Editing an antibody Fv against a bacterial DUF2283 protein

The binder covers an acidic patch of a bacterial DUF2283 domain-containing protein, made up of a glutamate-rich stretch running from a loop into a strand, a histidine-bearing loop and neighbouring strands. All structures and binding outcomes here come from computation rather than measurement.

Target: MAEKLIFKYDREADILHIDKCLPYAEQESEEMGDDVVARLNPHTNEIENLEVLFFSARLLRNELLELPVIAEFQFAGRQVSGLAGH

Starting Fv: VH: QVQLVQSGGEVKKPGASVKVSCKASGYTYDDGFFSWVRQAPGQGLEWMGWIRISNGETNYEQKFQGRVTMTTDTSTGTAYMELRSLTSDDTAVYYCARRVSVKVTPRTQRRLDVWGQGTTVTVSS VL: DIQLTQSPDSLAVSLGERATINCKSSQSLTSPFLTKIRLAWYQQKPGQPPKLLIYWASNRASGVPDRFSGSGSGTDFTLTISSLQAEDVAVYYCQQDYTGTITFGGGTKVDIK

Co-folded model of the target and the binder:
């Protein structure tokens, strides 16, 4: 099932969280550069969360935020209905 | 503090099935993975597979494909491993385990493991 | 699957001397995407579950004495016990979890000479 992305700004830590799932303790962290940390599924190595550190400073720089991921947008709730032949 | 407590030892005949439970306490309701590892008498450790708690996604070692089923019951914090069509080669101690990576700072982590006490399964005719 | 080959199968070392255990991976554990080497070392005493000693090739787990150290990269890894103690008599296993499957080495039994 496709997952909605959830954006949450942690004002105290100054971190923008971008989540495919709730963070969990077993995730592995990887530095992605530009103050972005990825949280990975520890077994598949898929990116499940991104943490944009020092987020408020980016707002002051008047620059685009580029995330180190490739994405495709789909409407939530639309899915593979009518699966044929299986 | 997370603890894993496994069900008691079992004696089975060839061709039977066994279902071992692993009950977690503490913060084990969080998403994560249970791994199952076995050890035959006098032998090394053999990974059997893992299951993701939140969605039931599994990855079984190829040797056990078709004979093993792993499940979880999130309401009780319990993982299960069922091994079917037992032979004497399946006589072993069966362990459940979880890996935890604890954040120390936003950029740093430490790893620790939690292992169950083991469940002895004996397959004899 | 990634195979791990440990050597030696068994090792006898005098108290206070250095014990060296090797683990060789059938393929490199170096990743263009991951910074942490997914190689761990476990200690197992009779009748007990395995205990994590070293993770990410060289990081000591909490509560593990500093006489235990891990090193290596690529395909070749080493566990060193700098000054063997009586309580270190055990079987030692290397383990990888790099590709979504987990494998263990065959084990190295360490005894006092």
């Amino acid at each position: 099932m496709a997952e909605k992305l959830i954006f949450k700004y942690d004002r105290e830590a100054d971190i923008l969280h971008i989540d495919k799932c709730l963070p969990y303790a077993e995730q592995e962290s990887e530095e992605m550069g530009d103050d972005v940390v990825a949280r990975l599924n520890p077994h598949t190595n898929e990116i499940e969360n991104l943490e944009v550190l020092f987020f408020s400073a980016r707002l002051l720089r008047n620059e685009l935020l580029e995330l180190p991921v490739i994405a495709e947008f789909q409407f939530a709730g639309r899915q593979v209905s009518g699966l044929a032949g299986h | 503090q997370v603890q894993l407590v496994q069900s008691g030892g079992e004696v089975k005949k060839p061709g039977a099935s066994v279902k071992v439970s692993c009950k977690a306490s503490g913060y084990t309701y969080d998403d994560g993975f249970f791994s199952w590892v076995r050890q035959a008498p006098g032998q090394g450790l053999e990974w059997m597979g893992w299951i993701r708690i939140s969605n039931g996604e599994t990855n079984y070692e190829q040797k056990f494909q078709g004979r093993v089923t792993m499940t979880t019951d999130t309401s009780t914090g319990t993982a299960y491993m069922e091994l079917r069509s037992l032979t004497s080669d399946d006589t072993a101690v069966y362990y459940c385990a979880r890996r935890v990576s604890v954040k120390v700072t936003p950029r740093t982590q430490r790893r620790l493991d939690v292992w169950g006490q083991g469940t002895t399964v004996t397959v004899s005719s | 699957d990634i195979q791990l080959t440990q050597s030696p199968d068994s090792l006898a070392v005098s108290l206070g001397e250095r014990a060296t255990i090797n683990c060789k991976s059938s393929q490199s554990l170096t990743s263009p995407f991951l910074t942490k080497i997914r190689l761990a070392w476990y200690q197992q005493k009779p009748g007990q579950p395995p205990k994590l000693l070293i993770y990410w090739a060289s990081n000591r787990a909490s509560g593990v004495p500093d006489r235990f150290s891990g090193s290596g990269s690529g395909t070749d890894f080493t566990l060193t016990i700098s000054s063997l103690q009586a309580e270190d008599v055990a079987v030692y296993y290397c383990q990888q979890d790099y590709t979504g499957t987990i494998t263990f080495g065959g084990g190295t039994k360490v005894d006092i000479k």

H: and L: mark the binder's heavy and light chains, each numbered sequentially; target residues have no prefix. Every trial is built on and compared with the parent, the best design so far.

Trial 1 combines H:G32A and H:F33M in CDR-H1 with L:K36F in CDR-L1, and ranks far worse. In the parent, the H:F33 ring lies against Y24, N41, P42 and H43, H:G32 grazes Y24 and E26, and L:K36 hydrogen-bonds to the S29 backbone. The variant has no reliable placement. Flexible methionine may fill the ring's niche poorly.

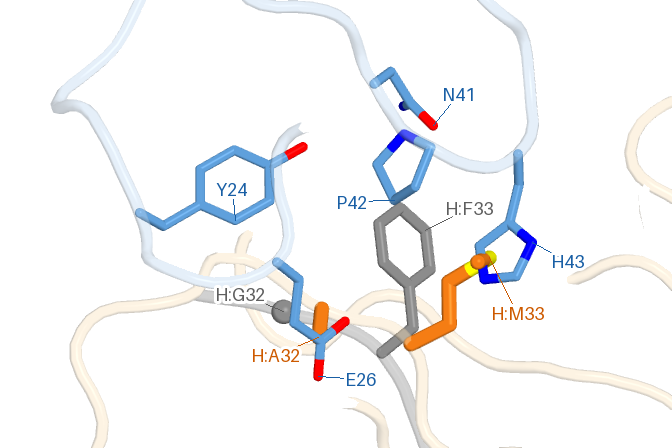
H:F33M and H:G32A overlaid on the parent pose near Y24, E26 and H43, with old side chains gray, new ones orange and target residues blue. The close-ups each come from a single predicted structure, whose polar contacts are dashed; the text counts only contacts that most of the models share.

Trial 2 makes H:R99Y in CDR-H3, L:R38K in CDR-L1 and L:Y98F in CDR-L3, and comes out ahead in the prediction. L:K38 keeps the arginine's hydrogen bonds to N45 and the P42 backbone and adds a salt bridge to E28. H:Y99 rests on H43, which the arginine only brushed, while L:F98 retains a backbone bond to N45 that needs no hydroxyl. Elsewhere, L:K36 pairs with E30 and L:D97 bonds to H43, though H:S101 lets go of E28. Better charge pairing plausibly helps, and all three edits carry forward.

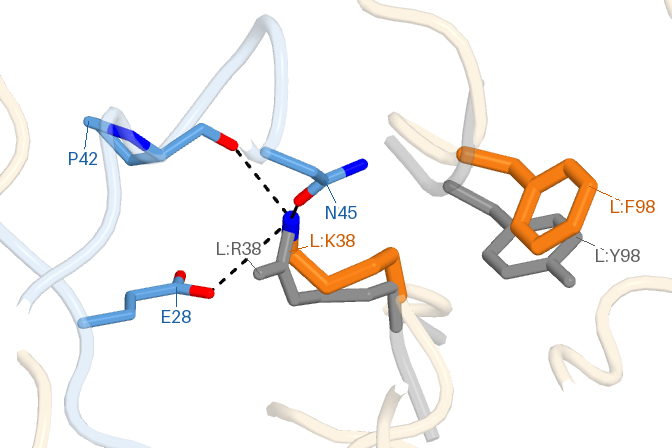
L:R38K and L:Y98F beside E28, P42 and N45.

Trial 3 alters CDR-H3 with H:S101Q, H:K103P and H:Q109E, and ranks far worse. The parent's H:S101 and H:Q109 bond to the target backbone between A25 and S29, and H:K103 pairs with E51. No dependable complex emerges. Proline removes a positive charge and constrains the loop, while glutamate brings a negative charge near E28, where repulsion is likely.

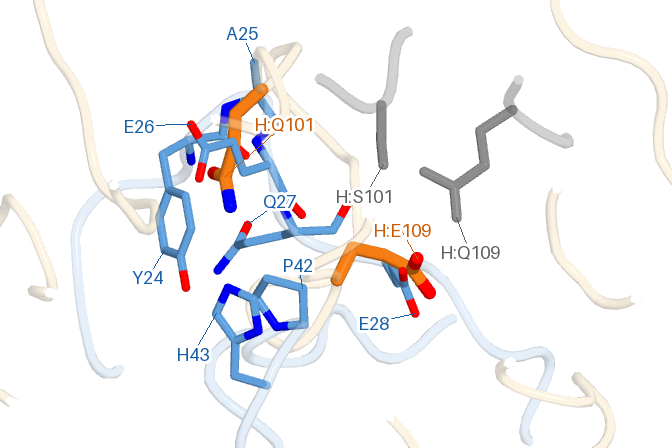
H:Q109E and H:S101Q overlaid on the parent pose near A25, Q27 and E28.

With H:K103F, H:P106Y and L:K38S, trial 4 falls far behind in the prediction. The edits remove the lysines that pair with E51 and E28 and the proline that sits against I15 and L53. The binding mode becomes uncertain, suggesting that added aromatic surface does not make up for these losses.

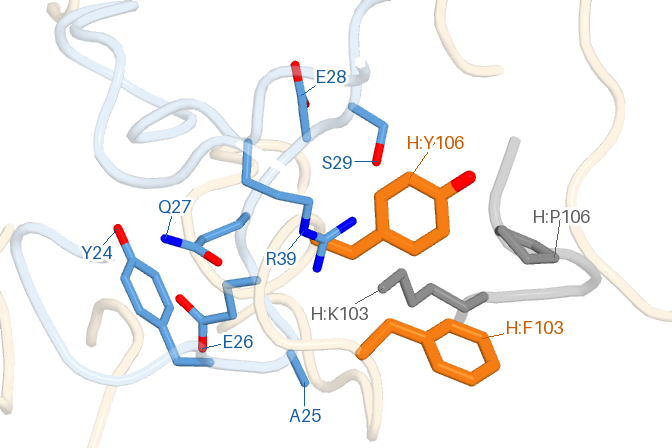
H:P106Y and H:K103F overlaid on the parent pose, with Y24 to S29 and R39.

Trial 5, H:Y29S in CDR-H1 with L:K36L, ranks better and becomes the parent. Neither residue at H:29 touches the target consistently. L:L36 gives up the E30 salt bridge and the S29 bond, but keeps its backbone bond to E30 and leans on E28. H:S101 and H:Q109 lose their bonds to the Q27 backbone. The contacts do not clearly explain the gain.

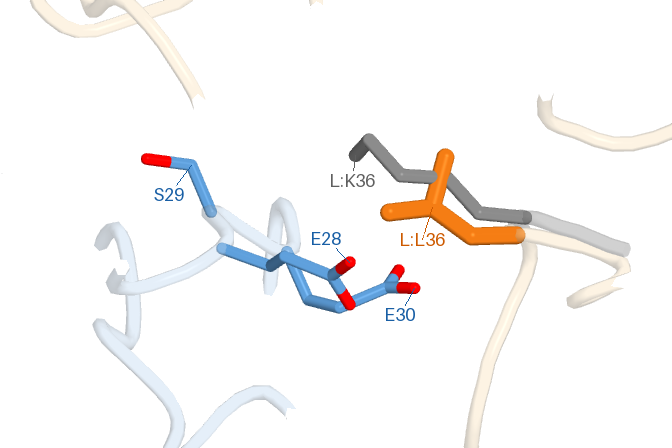
L:K36L beside E28, S29 and E30.

Trial 6 pairs H:Y99H with L:I102T in CDR-L3 and ranks far worse. In this parent, H:Y99 hydrogen-bonds to E28 and lies against E28 and P42, while L:I102 only skims H43. The variant cannot be placed reliably; histidine may be too short to take over the tyrosine's role.

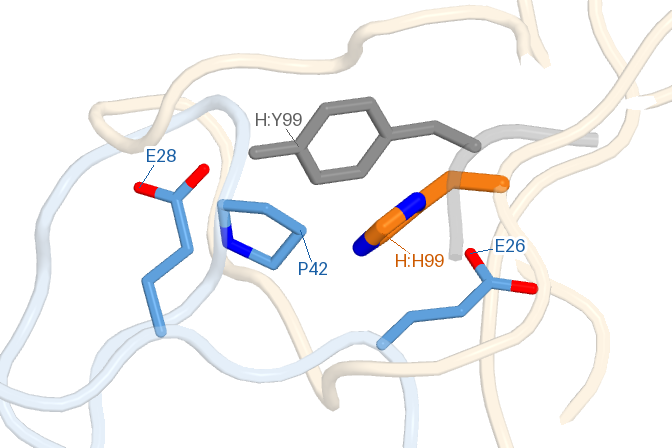
H:Y99H overlaid on the parent pose near E26, E28 and P42.

H:F33Y, H:S101P and L:G100N, in trial 7, come out far behind in the prediction. The parent has H:F33 among Y24 and N41 to H43, H:S101 against E26, and L:G100 of CDR-L3 bonded backbone to backbone with H43. The new complex is unresolved. An added hydroxyl could crowd the ring's niche, and introducing proline or replacing glycine could reshape a loop.

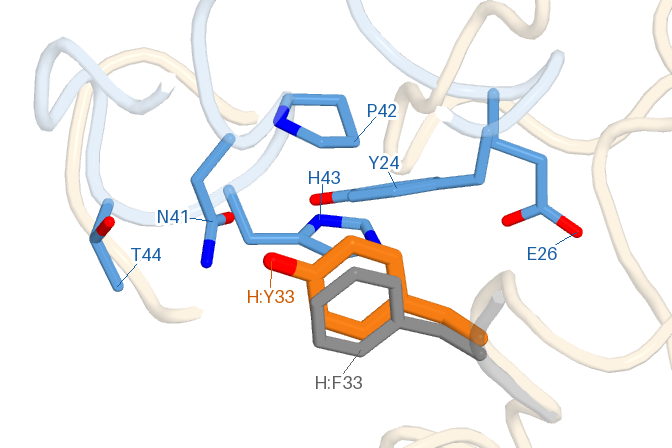
H:F33Y overlaid on the parent pose among Y24, E26 and N41 to T44.

Trial 8 introduces H:R52K in CDR-H2, H:K103R and L:L34S in CDR-L1, and ranks far worse. H:R52 had lain against Y24 and paired with E48, H:K103 had paired with E51, and L:L34 had covered E30 and N45. Although charge is conserved, no trustworthy pose results. Side-chain shape may matter at the salt bridges, or serine may be too small to replace leucine.

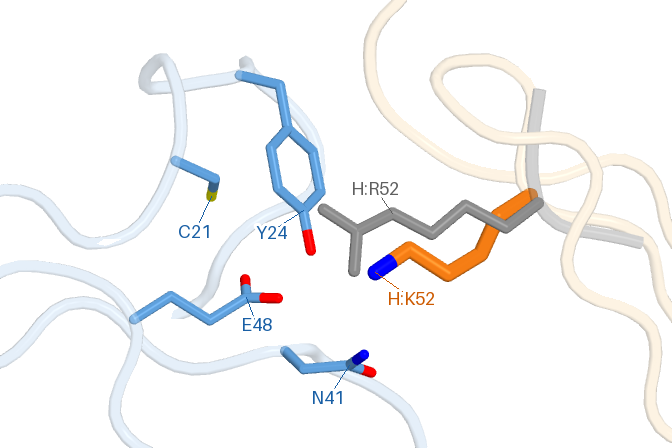
H:R52K overlaid on the parent pose near Y24, N41 and E48.

For trial 9, H:G32A joins L:D97F and L:F98L in CDR-L3, and the design ranks far worse. H:G32 makes only glancing contact in the parent, L:D97 hydrogen-bonds to H43, and the L:F98 backbone bonds to N45. The variant's position is unclear. Phenylalanine cannot supply the aspartate's bond, though H:G32A, shared with trial 1, is also suspect.

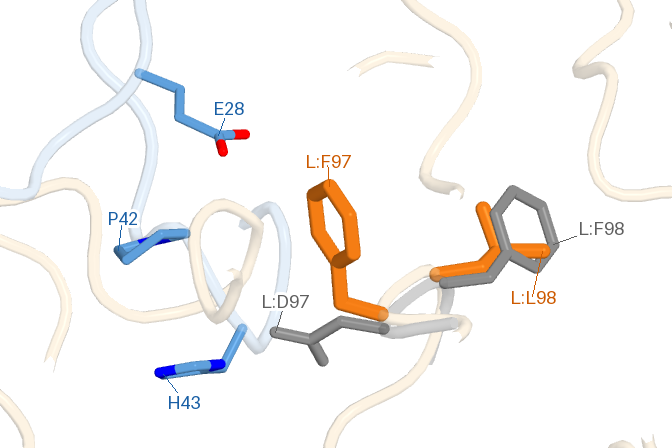
L:D97F and L:F98L overlaid on the parent pose near E28, P42 and H43.

Trial 10 makes H:R52Y, H:Y99R and H:R107A, and lands far behind in the prediction. It removes the E48 salt bridge, the tyrosine at E28, and a CDR-H3 arginine that pairs with E31 and D35 while lying against L53. The pose is no longer well defined, probably in part because these acids lose their partners.

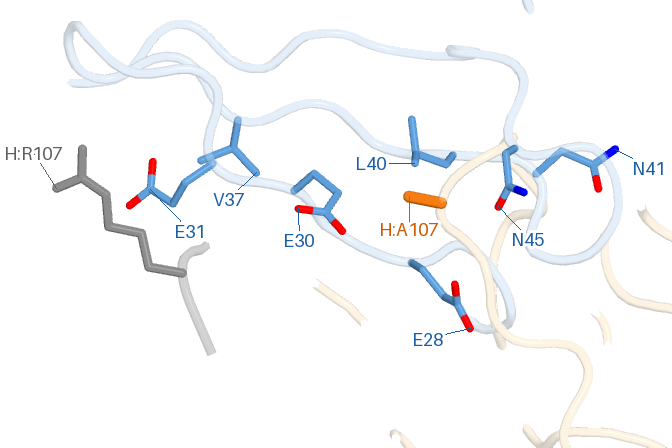
H:R107A overlaid on the parent pose, with E30, E31 and V37.

Trial 11 restores three starting residues through H:Y99R, L:L36K and L:K38R, and ranks far worse. H:R99 loses the tyrosine's hold on E28 and P42 and merely brushes E26. L:R38 still bonds to P42 and N45 but forms no salt bridge with E28, and L:K36 trades its E28 and E30 contacts for the S29 backbone. L:L34 also leaves N45, and L:D97 leaves H43. All three edited positions disengage from E28, which suggests that this glutamate is an important anchor.

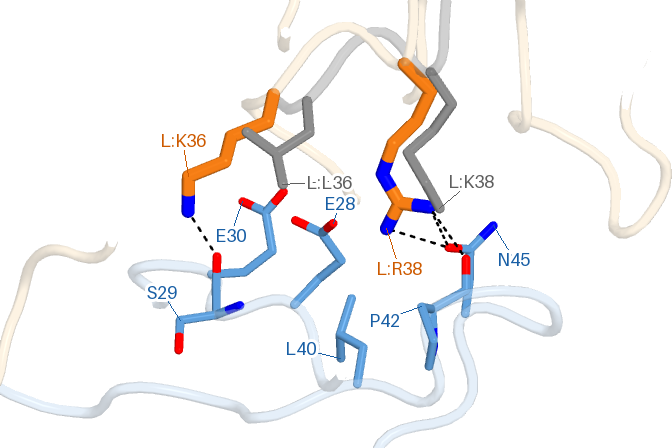
L:K38R and L:L36K beside E28, S29, E30, P42 and N45.

Trial 12, with H:V100I in CDR-H3, L:K38F and L:G100L, ranks far worse as well. H:V100 hardly meets E26, but L:K38 links E28, P42 and N45, and L:G100 bonds to the H43 backbone. The variant finds no convincing position. Phenylalanine cannot make the lysine's polar bonds, and leucine may crowd the glycine's close approach.

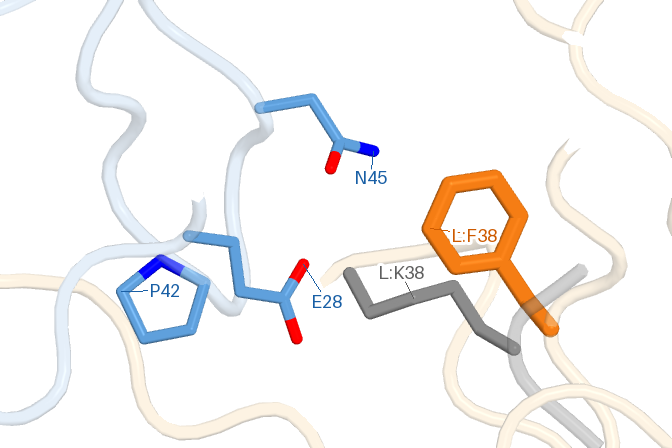
L:K38F overlaid on the parent pose near E28, P42 and N45.

In trial 13, H:R52Y and L:W56E in CDR-L2 put the design far behind in the prediction. The arginine had paired with E48, and the tryptophan had lain against E28 and hydrogen-bonded to it. Placement is again unreliable. One acid loses its countercharge, and the other would face a glutamate likely to repel it.

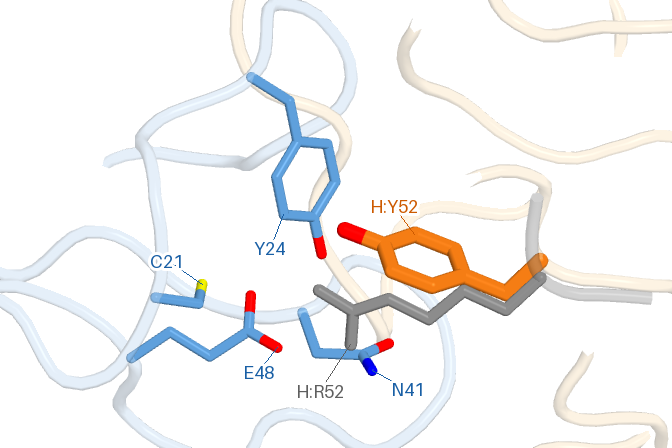
H:R52Y overlaid on the parent pose near Y24, N41 and E48.

Trial 14 couples H:Q109N with L:T99N in CDR-L3 and ranks far worse. H:Q109 had rested on S29 and bonded to its backbone, while L:T99 had only grazed H43. These modest changes leave the complex poorly defined, perhaps because asparagine, a carbon shorter than glutamine, cannot reach S29.

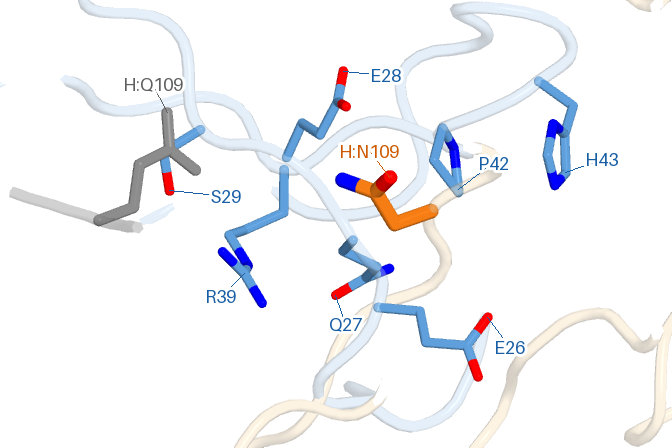
H:Q109N overlaid on the parent pose, with E26 to S29, P42 and H43.

H:R52N, L:L34H and L:T35R make up trial 15, which ranks far worse. Besides removing the E48 salt bridge, they replace the leucine over E30 and N45 and a CDR-L1 threonine that bonds to E30 through both backbone and side chain. No credible pose is found. Arginine suits E30 in charge but may be too long for this spot.

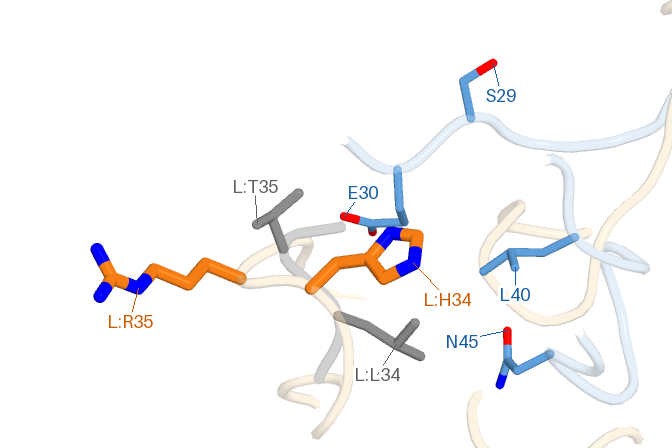
L:L34H and L:T35R overlaid on the parent pose near S29, E30 and N45.

Trial 16 combines H:R111K and H:L112S in CDR-H3 with L:L36K, and comes out ahead in the prediction. Where the arginine had no lasting contact, H:K111 lies against E28 and forms a salt bridge with it. H:112 stays clear of the target. L:K36 leaves E28, keeps the E30 backbone bond and regains the bond to S29. H:Q109 recovers its Q27 bond but rests less on S29, and H:Y99 loses its E28 bond and P42 contact. The new salt bridge is a plausible, though not isolated, cause. All three edits are kept, and the tolerance of L:K36 points to the other reversions as the likelier problem in trial 11.

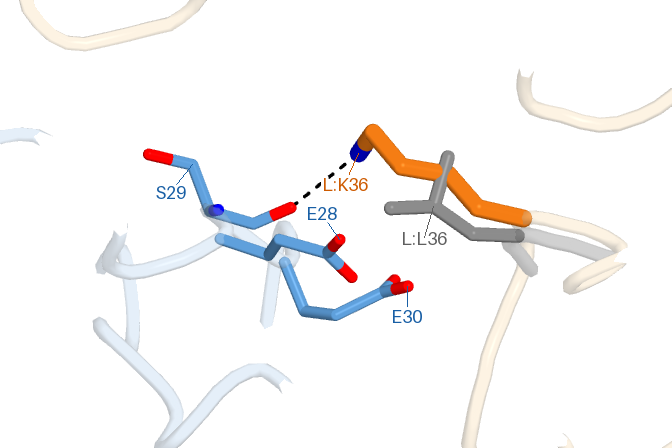
L:L36K beside E28, S29 and E30.

Trial 17, H:W50N in CDR-H2 with H:P106R, ranks worse. The tryptophan had covered H43 and T44, whereas asparagine only just reaches H43. H:R106 keeps the proline's contact with I15 and bonds to the A13 backbone, but leaves L53. The new bond apparently does not repay the lost packing.

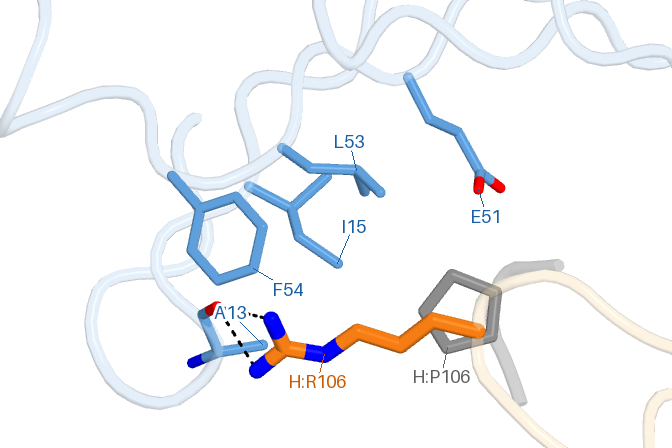
H:P106R beside A13, I15 and L53.

Trial 18 makes H:W50N, H:R52V and H:R107M, and comes out far behind in the prediction. Along with the ring over H43 and T44, it removes the arginines paired with E48, E31 and D35, and the pose becomes uncertain. Methionine could still cover L53 but offers no charge. The drop is larger than in trial 17, which shares H:W50N, so the lost arginines probably contribute.

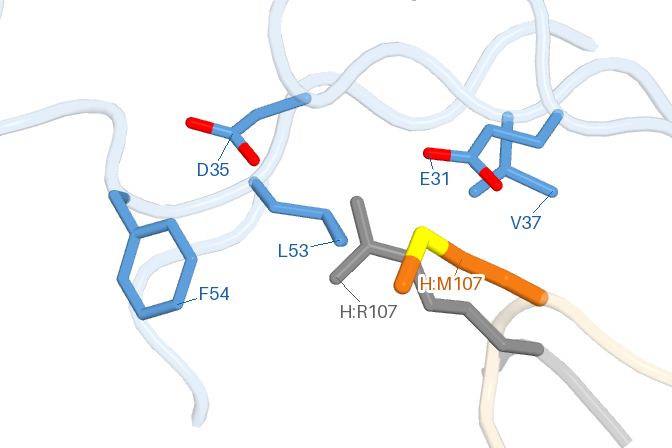
H:R107M near E31, D35 and L53.

The best design is that of trial 16, which ranks far better than the start and has a confidently predicted interface. It carries H:Y29S, H:R99Y, H:R111K, H:L112S, L:R38K and L:Y98F, with L:K36 restored.

Final Fv: VH: QVQLVQSGGEVKKPGASVKVSCKASGYTSDDGFFSWVRQAPGQGLEWMGWIRISNGETNYEQKFQGRVTMTTDTSTGTAYMELRSLTSDDTAVYYCARYVSVKVTPRTQRKSDVWGQGTTVTVSS VL: DIQLTQSPDSLAVSLGERATINCKSSQSLTSPFLTKIKLAWYQQKPGQPPKLLIYWASNRASGVPDRFSGSGSGTDFTLTISSLQAEDVAVYYCQQDFTGTITFGGGTKVDIK

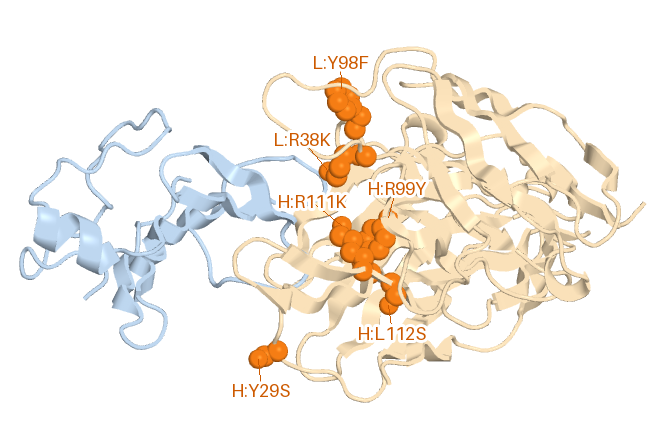
The final complex, with the target pale blue, the binder pale orange and side chains that differ from the start as orange spheres.

The predictions favor a binder that meets this target's acids with well-fitted positive side chains. E28 is best served by lysines at L:38 and H:111, where the starting arginines form no salt bridge, alongside tryptophan at L:56. Arginines at H:52, H:98 and H:107 pair with E48, E26 and E31/D35 respectively, and lysine at H:103 pairs with E51.

Around these charges, the favored design keeps aromatic rings at H:33 and H:50 against the N41 to T44 loop, tyrosine at H:99, proline at H:106 over I15 and L53, and leucine at L:34 over E30 and N45. Hydrogen bonds come from glutamine at H:109, threonine at L:35, aspartate at L:97 and the backbone of glycine at L:100. L:36 accepts lysine or leucine. The predictions argue against placing acids near E28, removing salt bridges, shrinking packed rings, or treating lysine and arginine as interchangeable. Since every trial changes several residues, these preferences for single positions remain inferences.